# Single and paired swaps in a nanobody against an Fe-S metabolism associated domain

A phenylalanine sits among aspartates and glutamates on a helix of the target, an Fe-S metabolism associated domain-containing protein. This acidic stretch, a neighbouring helix and a proline-containing loop formed the site for a 112-residue nanobody. Every structure and binding outcome described here was predicted by computation, and none was measured.

Target sequence: MGGMTDQPAPMPVLADLQEEYEFLDADDRYRLLIDLGRGLEDMPDALKTDTTLVRGCSAAVWVYPTVLDDGRLHFLADSNAAITKGIIALVLLTVQDRAPAEIGATDIEGALAPFDLKNQLSSNRTQGIPNMIALIRETAARYA

Starting nanobody: EVQLVESGGGLVQAGGSLRLSCVASGIINGYRLMAWYRQPPGNERDWVATIGSTRTYYADSVKGRFTVSRDNAKNTLYLQMNSLEPEDTATYYCWDKRSNIWGQGTLVTVSS

Modelled complex:
């Protein structure tokens, strides 16, 4: 339904999520992350392999890059843990549908800092984030 | 610049319902964090309900009775108030977090 001007507003950007997150207490922040993960694009089971698996995560995490017609990267990702899907969704908001050079230049850690994930969540839920970011950056470098 | 104008307040019997409206002028995207607060006579302003980019949030005293919503095409925030109690008597204010702008308020009086 790609229609004229009366369509609902676009999906929220990271800044809108940050604003809401800052308002909330710890319990509601957790629930927001869960809901964000529920919106994660489905990843076909065939793509959940040892090759797409991100090391260093306590939950299973898979990331698979696809390339759009104009050369931008679109990542499919999933996890077997609901909160980890929320973390994935946040990370993807920093890089999704961007050119490889743009992804390589993105301060992903800086964009995530306001969400204070280490203090909000246990260390075993966040210890794999650096590896996920590294994989995304390596992937962008391969397609540059 | 954001301006907020509340309407829909009035006198209602206990157990009744009202719907408050808050019309925003200026550029407001449909994901901004906005809230309803109320100030009972002689008291401080209390938080009532918030609508964020993904979820809605409610004070314990109004859960199950009040619903916050918005119509992005009309730049309007709503507060549907059901099962009203005399303790709900207050001036109700709309608030936009990003601009820190408040409306002028609309008075709700719930008679027993």
């Amino acid at each position: 339904m790609g229609g004229m001007t009366d369509q609902p507003a676009p999906m929220p950007v990271l800044a809108d999520l940050q604003e809401e997150y800052e308002f909330l207490d710890a319990d509601d922040r957790y629930r927001l992350l869960i809901d964000l993960g529920r919106g994660l694009e489905d990843m076909p089971d065939a793509l959940k392999t040892d090759t797409t698996l991100v090391r260093g995560c306590s939950a299973a995490v898979w990331v698979y890059p696809t390339v759009l017609d104009d050369g931008r990267l679109h990542f499919l990702a999933d996890s077997n843990a609901a909160i980890t899907k929320g973390i994935i969704a946040l990370v993807l908001l920093t890089v999704q549908d961007r050119a490889p050079a743009e992804i390589g230049a993105t301060d992903i850690e800086g964009a995530l800092a306001p969400f204070d994930l280490k203090n909000q969540l246990s260390s075993n839920r966040t210890q794999g984030i650096p590896n996920m970011i590294a994989l995304i950056r390596e992937t962008a470098a391969r397609y540059a | 610049e954001v301006q907020l104008v509340e309407s829909g307040g009035g006198l209602v019997q206990a157990g009744g319902s009202l719907r408050l409206s808050c019309v925003a002028s200026g550029i407001i995207n449909g994901y901004r964090l906005m809230a309803w607060y109320r100030q009972p006579p002689g008291n401080e302003r209390d938080w009532v309900a918030t609508i964020g980019s993904t979820r809605t949030y409610y004070a314990d005293s109004v859960k199950g009775r009040f619903t916050v919503s918005r119509d992005n095409a009309k730049n309007t925030l709503y507060l549907q108030m059901n099962s009203l109690e005399p303790e709900d008597t207050a001036t109700y204010y709309c608030w936009d977090k990003r601009s820190n702008i408040w409306g002028q308020g609309t008075l709700v009086t719930v008679s027993s």

Residues are numbered sequentially along each chain, not by an antibody scheme. Each step made swaps in the parent sequence, meaning the best binder up to that point.

## 1. Y31F and R55L

Binder Y31, in CDR1, hydrogen-bonded to the backbone of target P10 and lay against P10, M11, P12 and D16. Binder R55, in CDR2, made a salt bridge with target D35 and a backbone hydrogen bond to E20. Swapping in Y31F and R55L was predicted to give a stronger binder, which became the parent sequence.

F31 touched only target D16, while L55 packed against target R31, L32 and D35. Binder T54 lost its backbone bond to target E20 but gained a hydrogen bond to D35, and binder T56 made a backbone bond to target R31. CDR2 may have settled better against that helix, although neither swap could be credited alone.

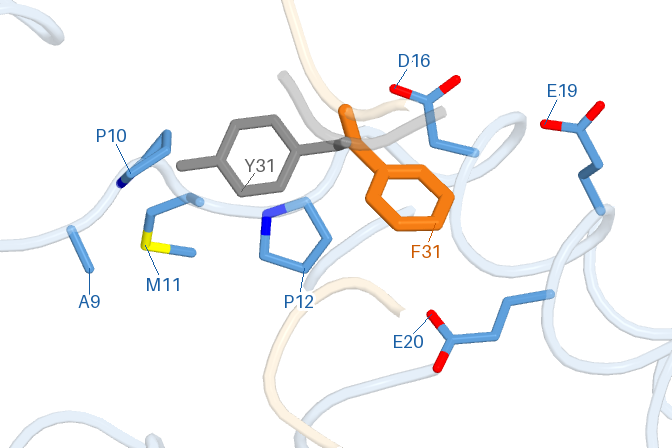
Y31F near target P10, M11, P12 and D16, with the old side chain gray, the new one orange and target residues blue. Only one of the repeated predictions is pictured each time, with dashes for its possible hydrogen bonds; the description keeps to bonds found in a majority of the models.

## 2. S53T

Binder S53, in CDR2, hydrogen-bonded to target E20 through both backbone and side chain. The S53T variant gained predicted affinity and was carried forward.

T53 kept both bonds and added packing against target L17 and E20, while binder W95 met target F23. Threonine retains serine's hydroxyl, and its extra methyl probably filled space beside L17.

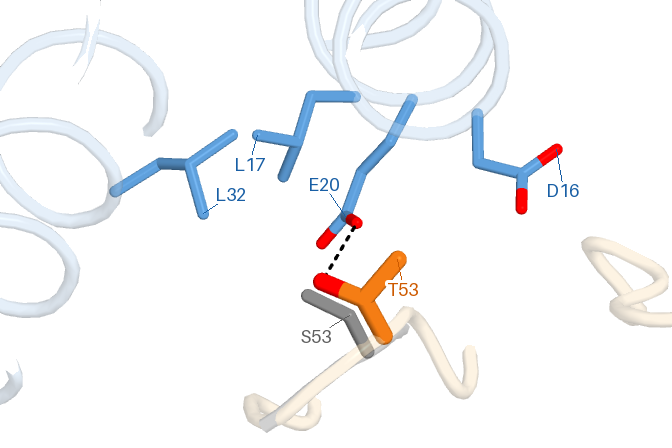
S53T with target D16, L17, E20 and L32.

## 3. L55R

Binder L55 rested on target R31, L32 and D35, and L55R restored the starting arginine. Predicted recognition of the target was poorer than in the parent sequence, so leucine stayed.

The salt bridge to target D35 returned, but packing on target R31 was lost, as was the bond from binder T54 to D35. An exposed ion pair may have been worth less than leucine's fit, particularly near a positively charged target residue.

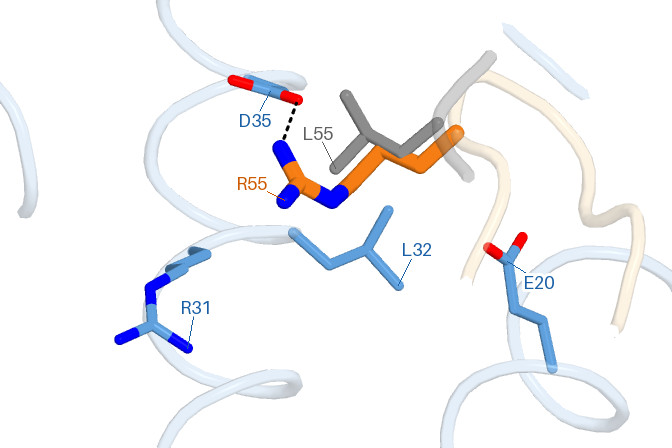
L55R with target E20, R31, L32 and D35.

## 4. L33D and T53P

Binder L33, in CDR1, packed against target E20 and F23, while binder T53 touched L17 and hydrogen-bonded to E20. Computationally, the binder carrying L33D and T53P bound very unfavorably compared with the parent sequence, and both swaps were dropped.

No reliable pose emerged. Aspartate brought negative charge to an acidic helix, and proline has neither a hydroxyl nor a backbone NH to offer E20. Either could have been responsible.

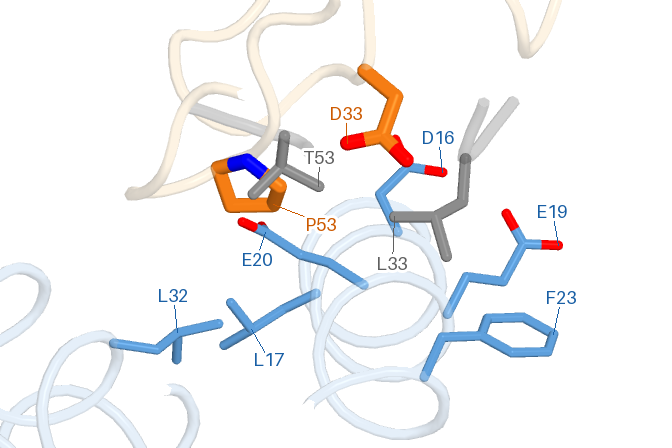
L33D and T53P with target L17, E19, E20 and F23.

## 5. F31W and L55F

Binder F31 touched target D16, and binder L55 lay against target R31, L32 and D35. With F31W and L55F in place, the binder fell far short of the parent sequence in the predictions and was set aside.

The model could not place it with confidence. Both side chains had grown, so crowding was plausible at either position.

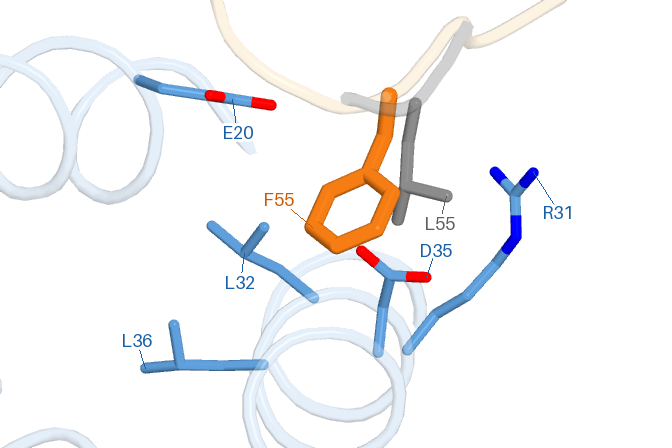
L55F, overlaid on the parent's pose, with target R31, L32, D35 and L36.

## 6. Y57D

Binder Y57, in CDR2, hydrogen-bonded to target E20 and packed against E20, L24 and D28. Swapping in Y57D left a much weaker predicted binder, and tyrosine was retained.

The binding mode became uncertain. Aspartate removed the ring and its hydrogen-bond donor, and was probably repelled by target E20 and D28.

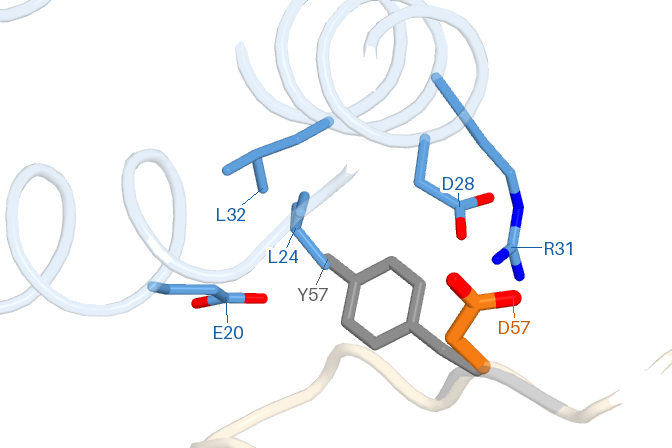
Y57D, overlaid on the parent's pose, with target E20, L24 and D28.

## 7. L55V

L55V shortened the binder side chain that lay against target R31, L32 and D35. The variant lost a large amount of predicted affinity and was discarded.

V55 touched the same residues, and binder K97 even gained a salt bridge with target E19, so the contacts did not explain the loss. Valine's shorter reach or its branching next to the backbone may have spoiled the fit.

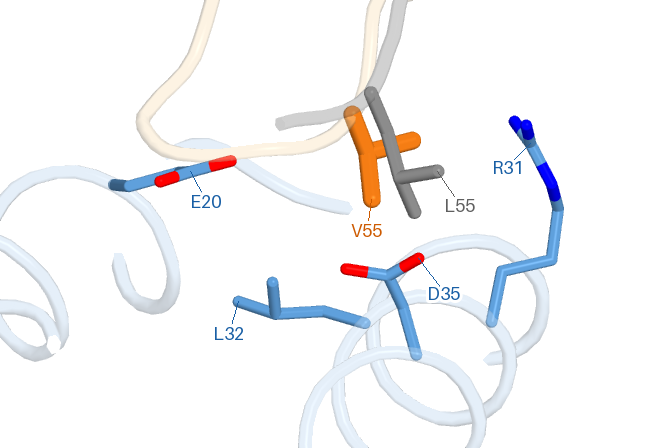
L55V with target R31, L32 and D35.

## 8. G52F and T56S

In the binder's CDR2, G52 only grazed target E20, and T56 lay lightly against target R31. With G52F and T56S, modelled recognition was far poorer than in the parent sequence, which was kept.

No dependable complex was obtained. A ring may not have fitted where glycine had been, but a contribution from T56S could not be excluded.

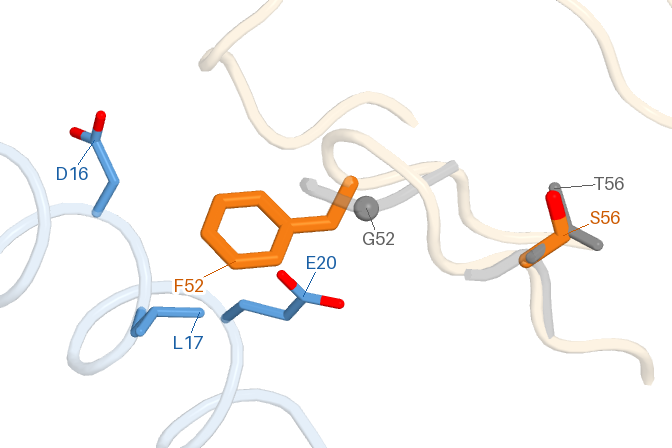
G52F and T56S, overlaid on the parent's pose, with target D16, L17 and E20.

## 9. G52R

G52R alone replaced the binder glycine at the edge of target E20. Computationally, this binder compared very unfavorably with the parent sequence and was not taken further.

Its pose was unresolved, even though arginine complements an acidic surface. As with phenylalanine, the likely problem was lack of room, or loss of a backbone shape that glycine permits.

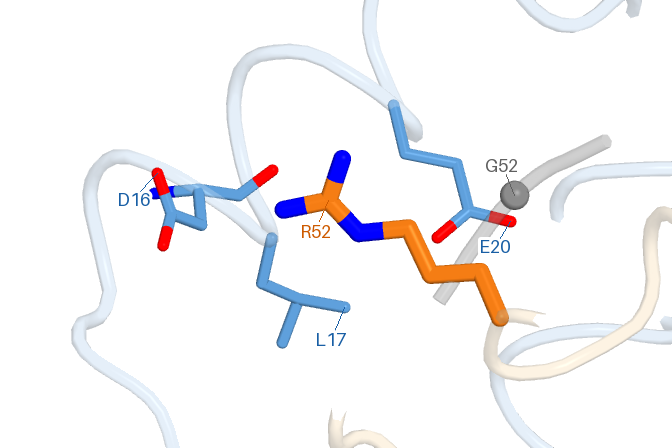
G52R with target D16, L17 and E20.

## 10. T50V

Binder T50, in CDR2, packed against target F23. With T50V in place, the binder outperformed the parent sequence in predicted binding and replaced it.

V50 stayed on F23, and binder F31 now reached target P10, M11 and P12, although binder T53 stopped packing on E20. Valine has threonine's shape with a methyl in place of the hydroxyl, which probably suited the nonpolar ring better.

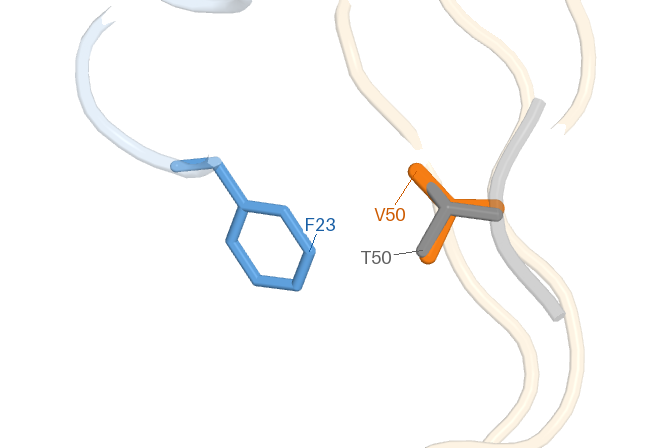
T50V with target F23.

## 11. L33F

Binder L33 now packed against target E19, E20 and F23 and made a backbone hydrogen bond to E19. Swapping in L33F was predicted to weaken binding, so leucine remained.

F33 kept target E20 and F23 but lost E19, and binder F31 left the target's P10–P12 loop. The larger ring may have displaced CDR1.

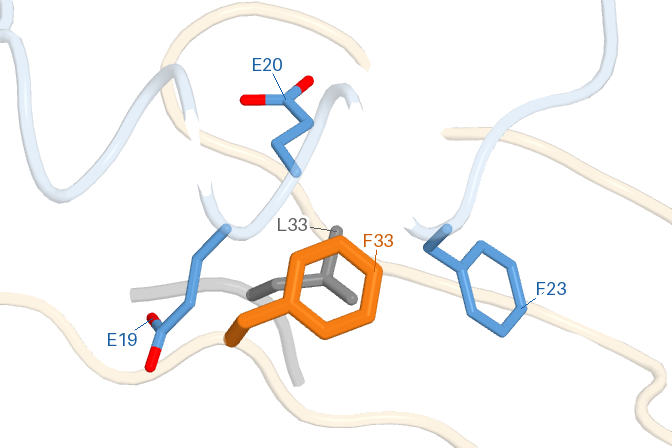
L33F with target E19, E20 and F23.

## 12. L33E

L33E put glutamate in place of the binder leucine touching target E19, E20 and F23. Predicted affinity fell sharply, and the swap was rejected.

The variant had no trustworthy pose. It probably suffered both from repulsion by the target glutamates and from lost nonpolar cover over F23, consistent with the L33D pairing in step 4.

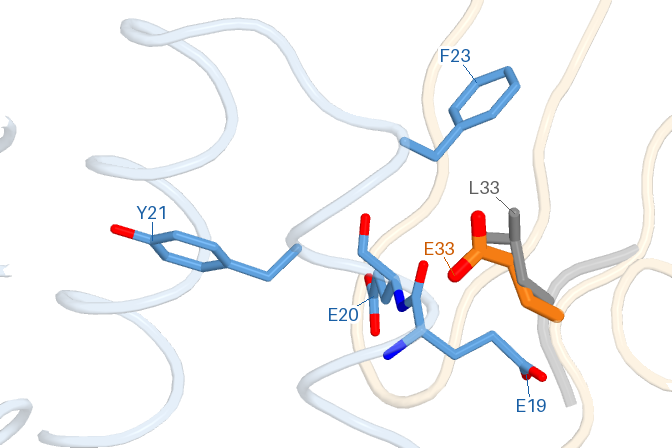
L33E, overlaid on the parent's pose, with target E19, E20, Y21 and F23.

## 13. Y57E

Binder Y57 still hydrogen-bonded to target E20 and touched L24 and D28. In the Y57E variant, computed recognition was much poorer than in the parent sequence, which stood unchanged.

The model settled on no clear placement. Glutamate reaches farther than the aspartate of step 6, suggesting that negative charge or loss of the tyrosine mattered more than length.

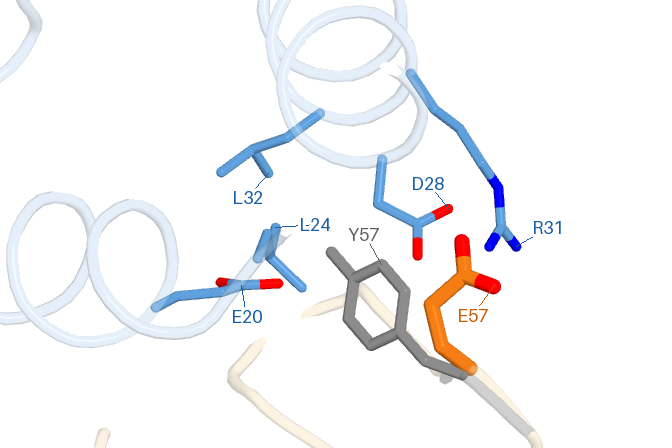
Y57E, overlaid on the parent's pose, with target E20, L24 and D28.

## 14. N29H and L55I

Binder N29, in CDR1, brushed target D16, while binder L55 packed against target R31, L32 and D35. Computationally, the binder carrying N29H and L55I bound far less favorably than the parent sequence, and neither swap was kept.

H29 made no lasting contact, and I55 lost target L32. Binder L33 also lost target E19, and framework W47 lost target F23. Isoleucine branches next to the backbone as valine does, which may have hurt, but its effect was not separated from that of N29H.

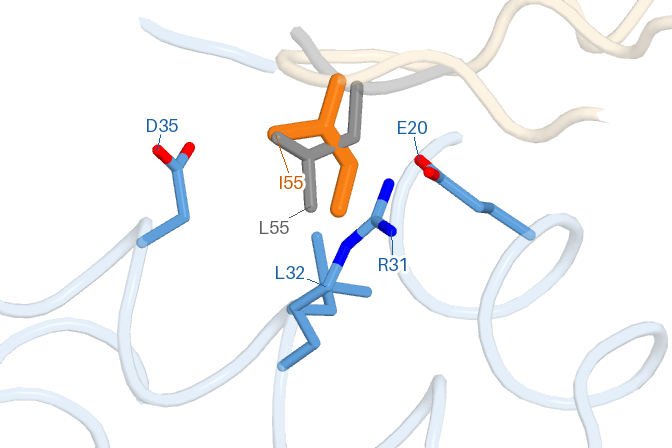
L55I with target R31, L32 and D35.

## 15. N29D

N29D added a negative charge where binder N29 skimmed target D16. With it in place, the binder underperformed the parent sequence in the predictions, and asparagine stayed.

D29 held no stable contact. Binder F31 lost target P10 and P12, and binder L33 lost its backbone bond to E19. Repulsion from the acidic surface may have shifted CDR1.

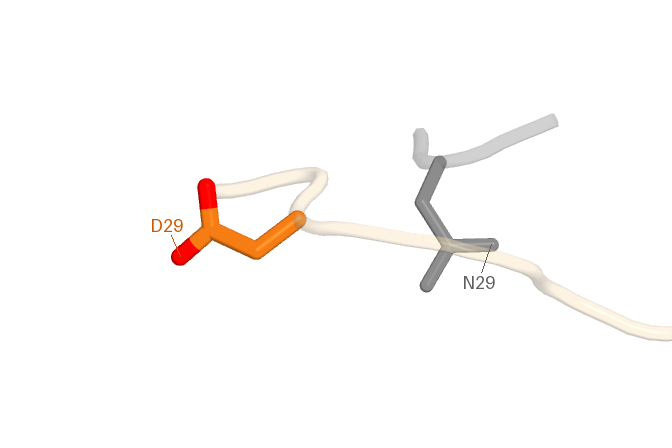
N29D, with the old binder overlaid on the new pose and no target residue near enough to draw.

## The resulting design and what the target favors

The best design came from step 10 and carried Y31F, T50V, S53T and R55L. It had a confidently modelled interface and was predicted to bind far better than the starting nanobody.

Final nanobody: EVQLVESGGGLVQAGGSLRLSCVASGIINGFRLMAWYRQPPGNERDWVAVIGTTLTYYADSVKGRFTVSRDNAKNTLYLQMNSLEPEDTATYYCWDKRSNIWGQGTLVTVSS

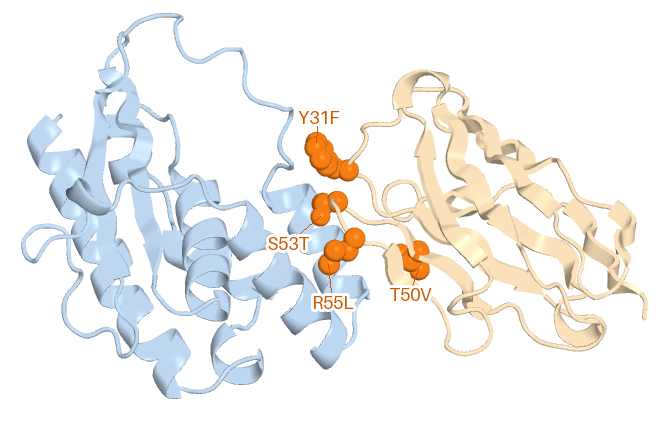
The whole final complex, with the target pale blue, the binder pale orange and side chains that differ from the start as orange spheres.

The predictions favored nonpolar cover for target F23, supplied by binder L33, W47, V50 and W95, with hydrogen-bond donors for target E20, supplied by T53 and Y57. At binder position 55, leucine fitted target R31, L32 and D35 best of the residues tried, flanked by hydrogen bonds from T54 and T56. Binder F31 covered the target's P10–P12 loop, although its advantage over tyrosine was never isolated. In CDR3, K97 and R98 paired with target D16, E19 and E22, but were not varied.

The predictions disfavored acidic side chains at binder positions 29, 33 and 57, bulk at 52, phenylalanine at 33, and valine or arginine at 55. Positive charge was no general remedy on this acidic surface. The modelled target favored closely fitting nonpolar side chains, with the hydrogen bonds to E20 preserved.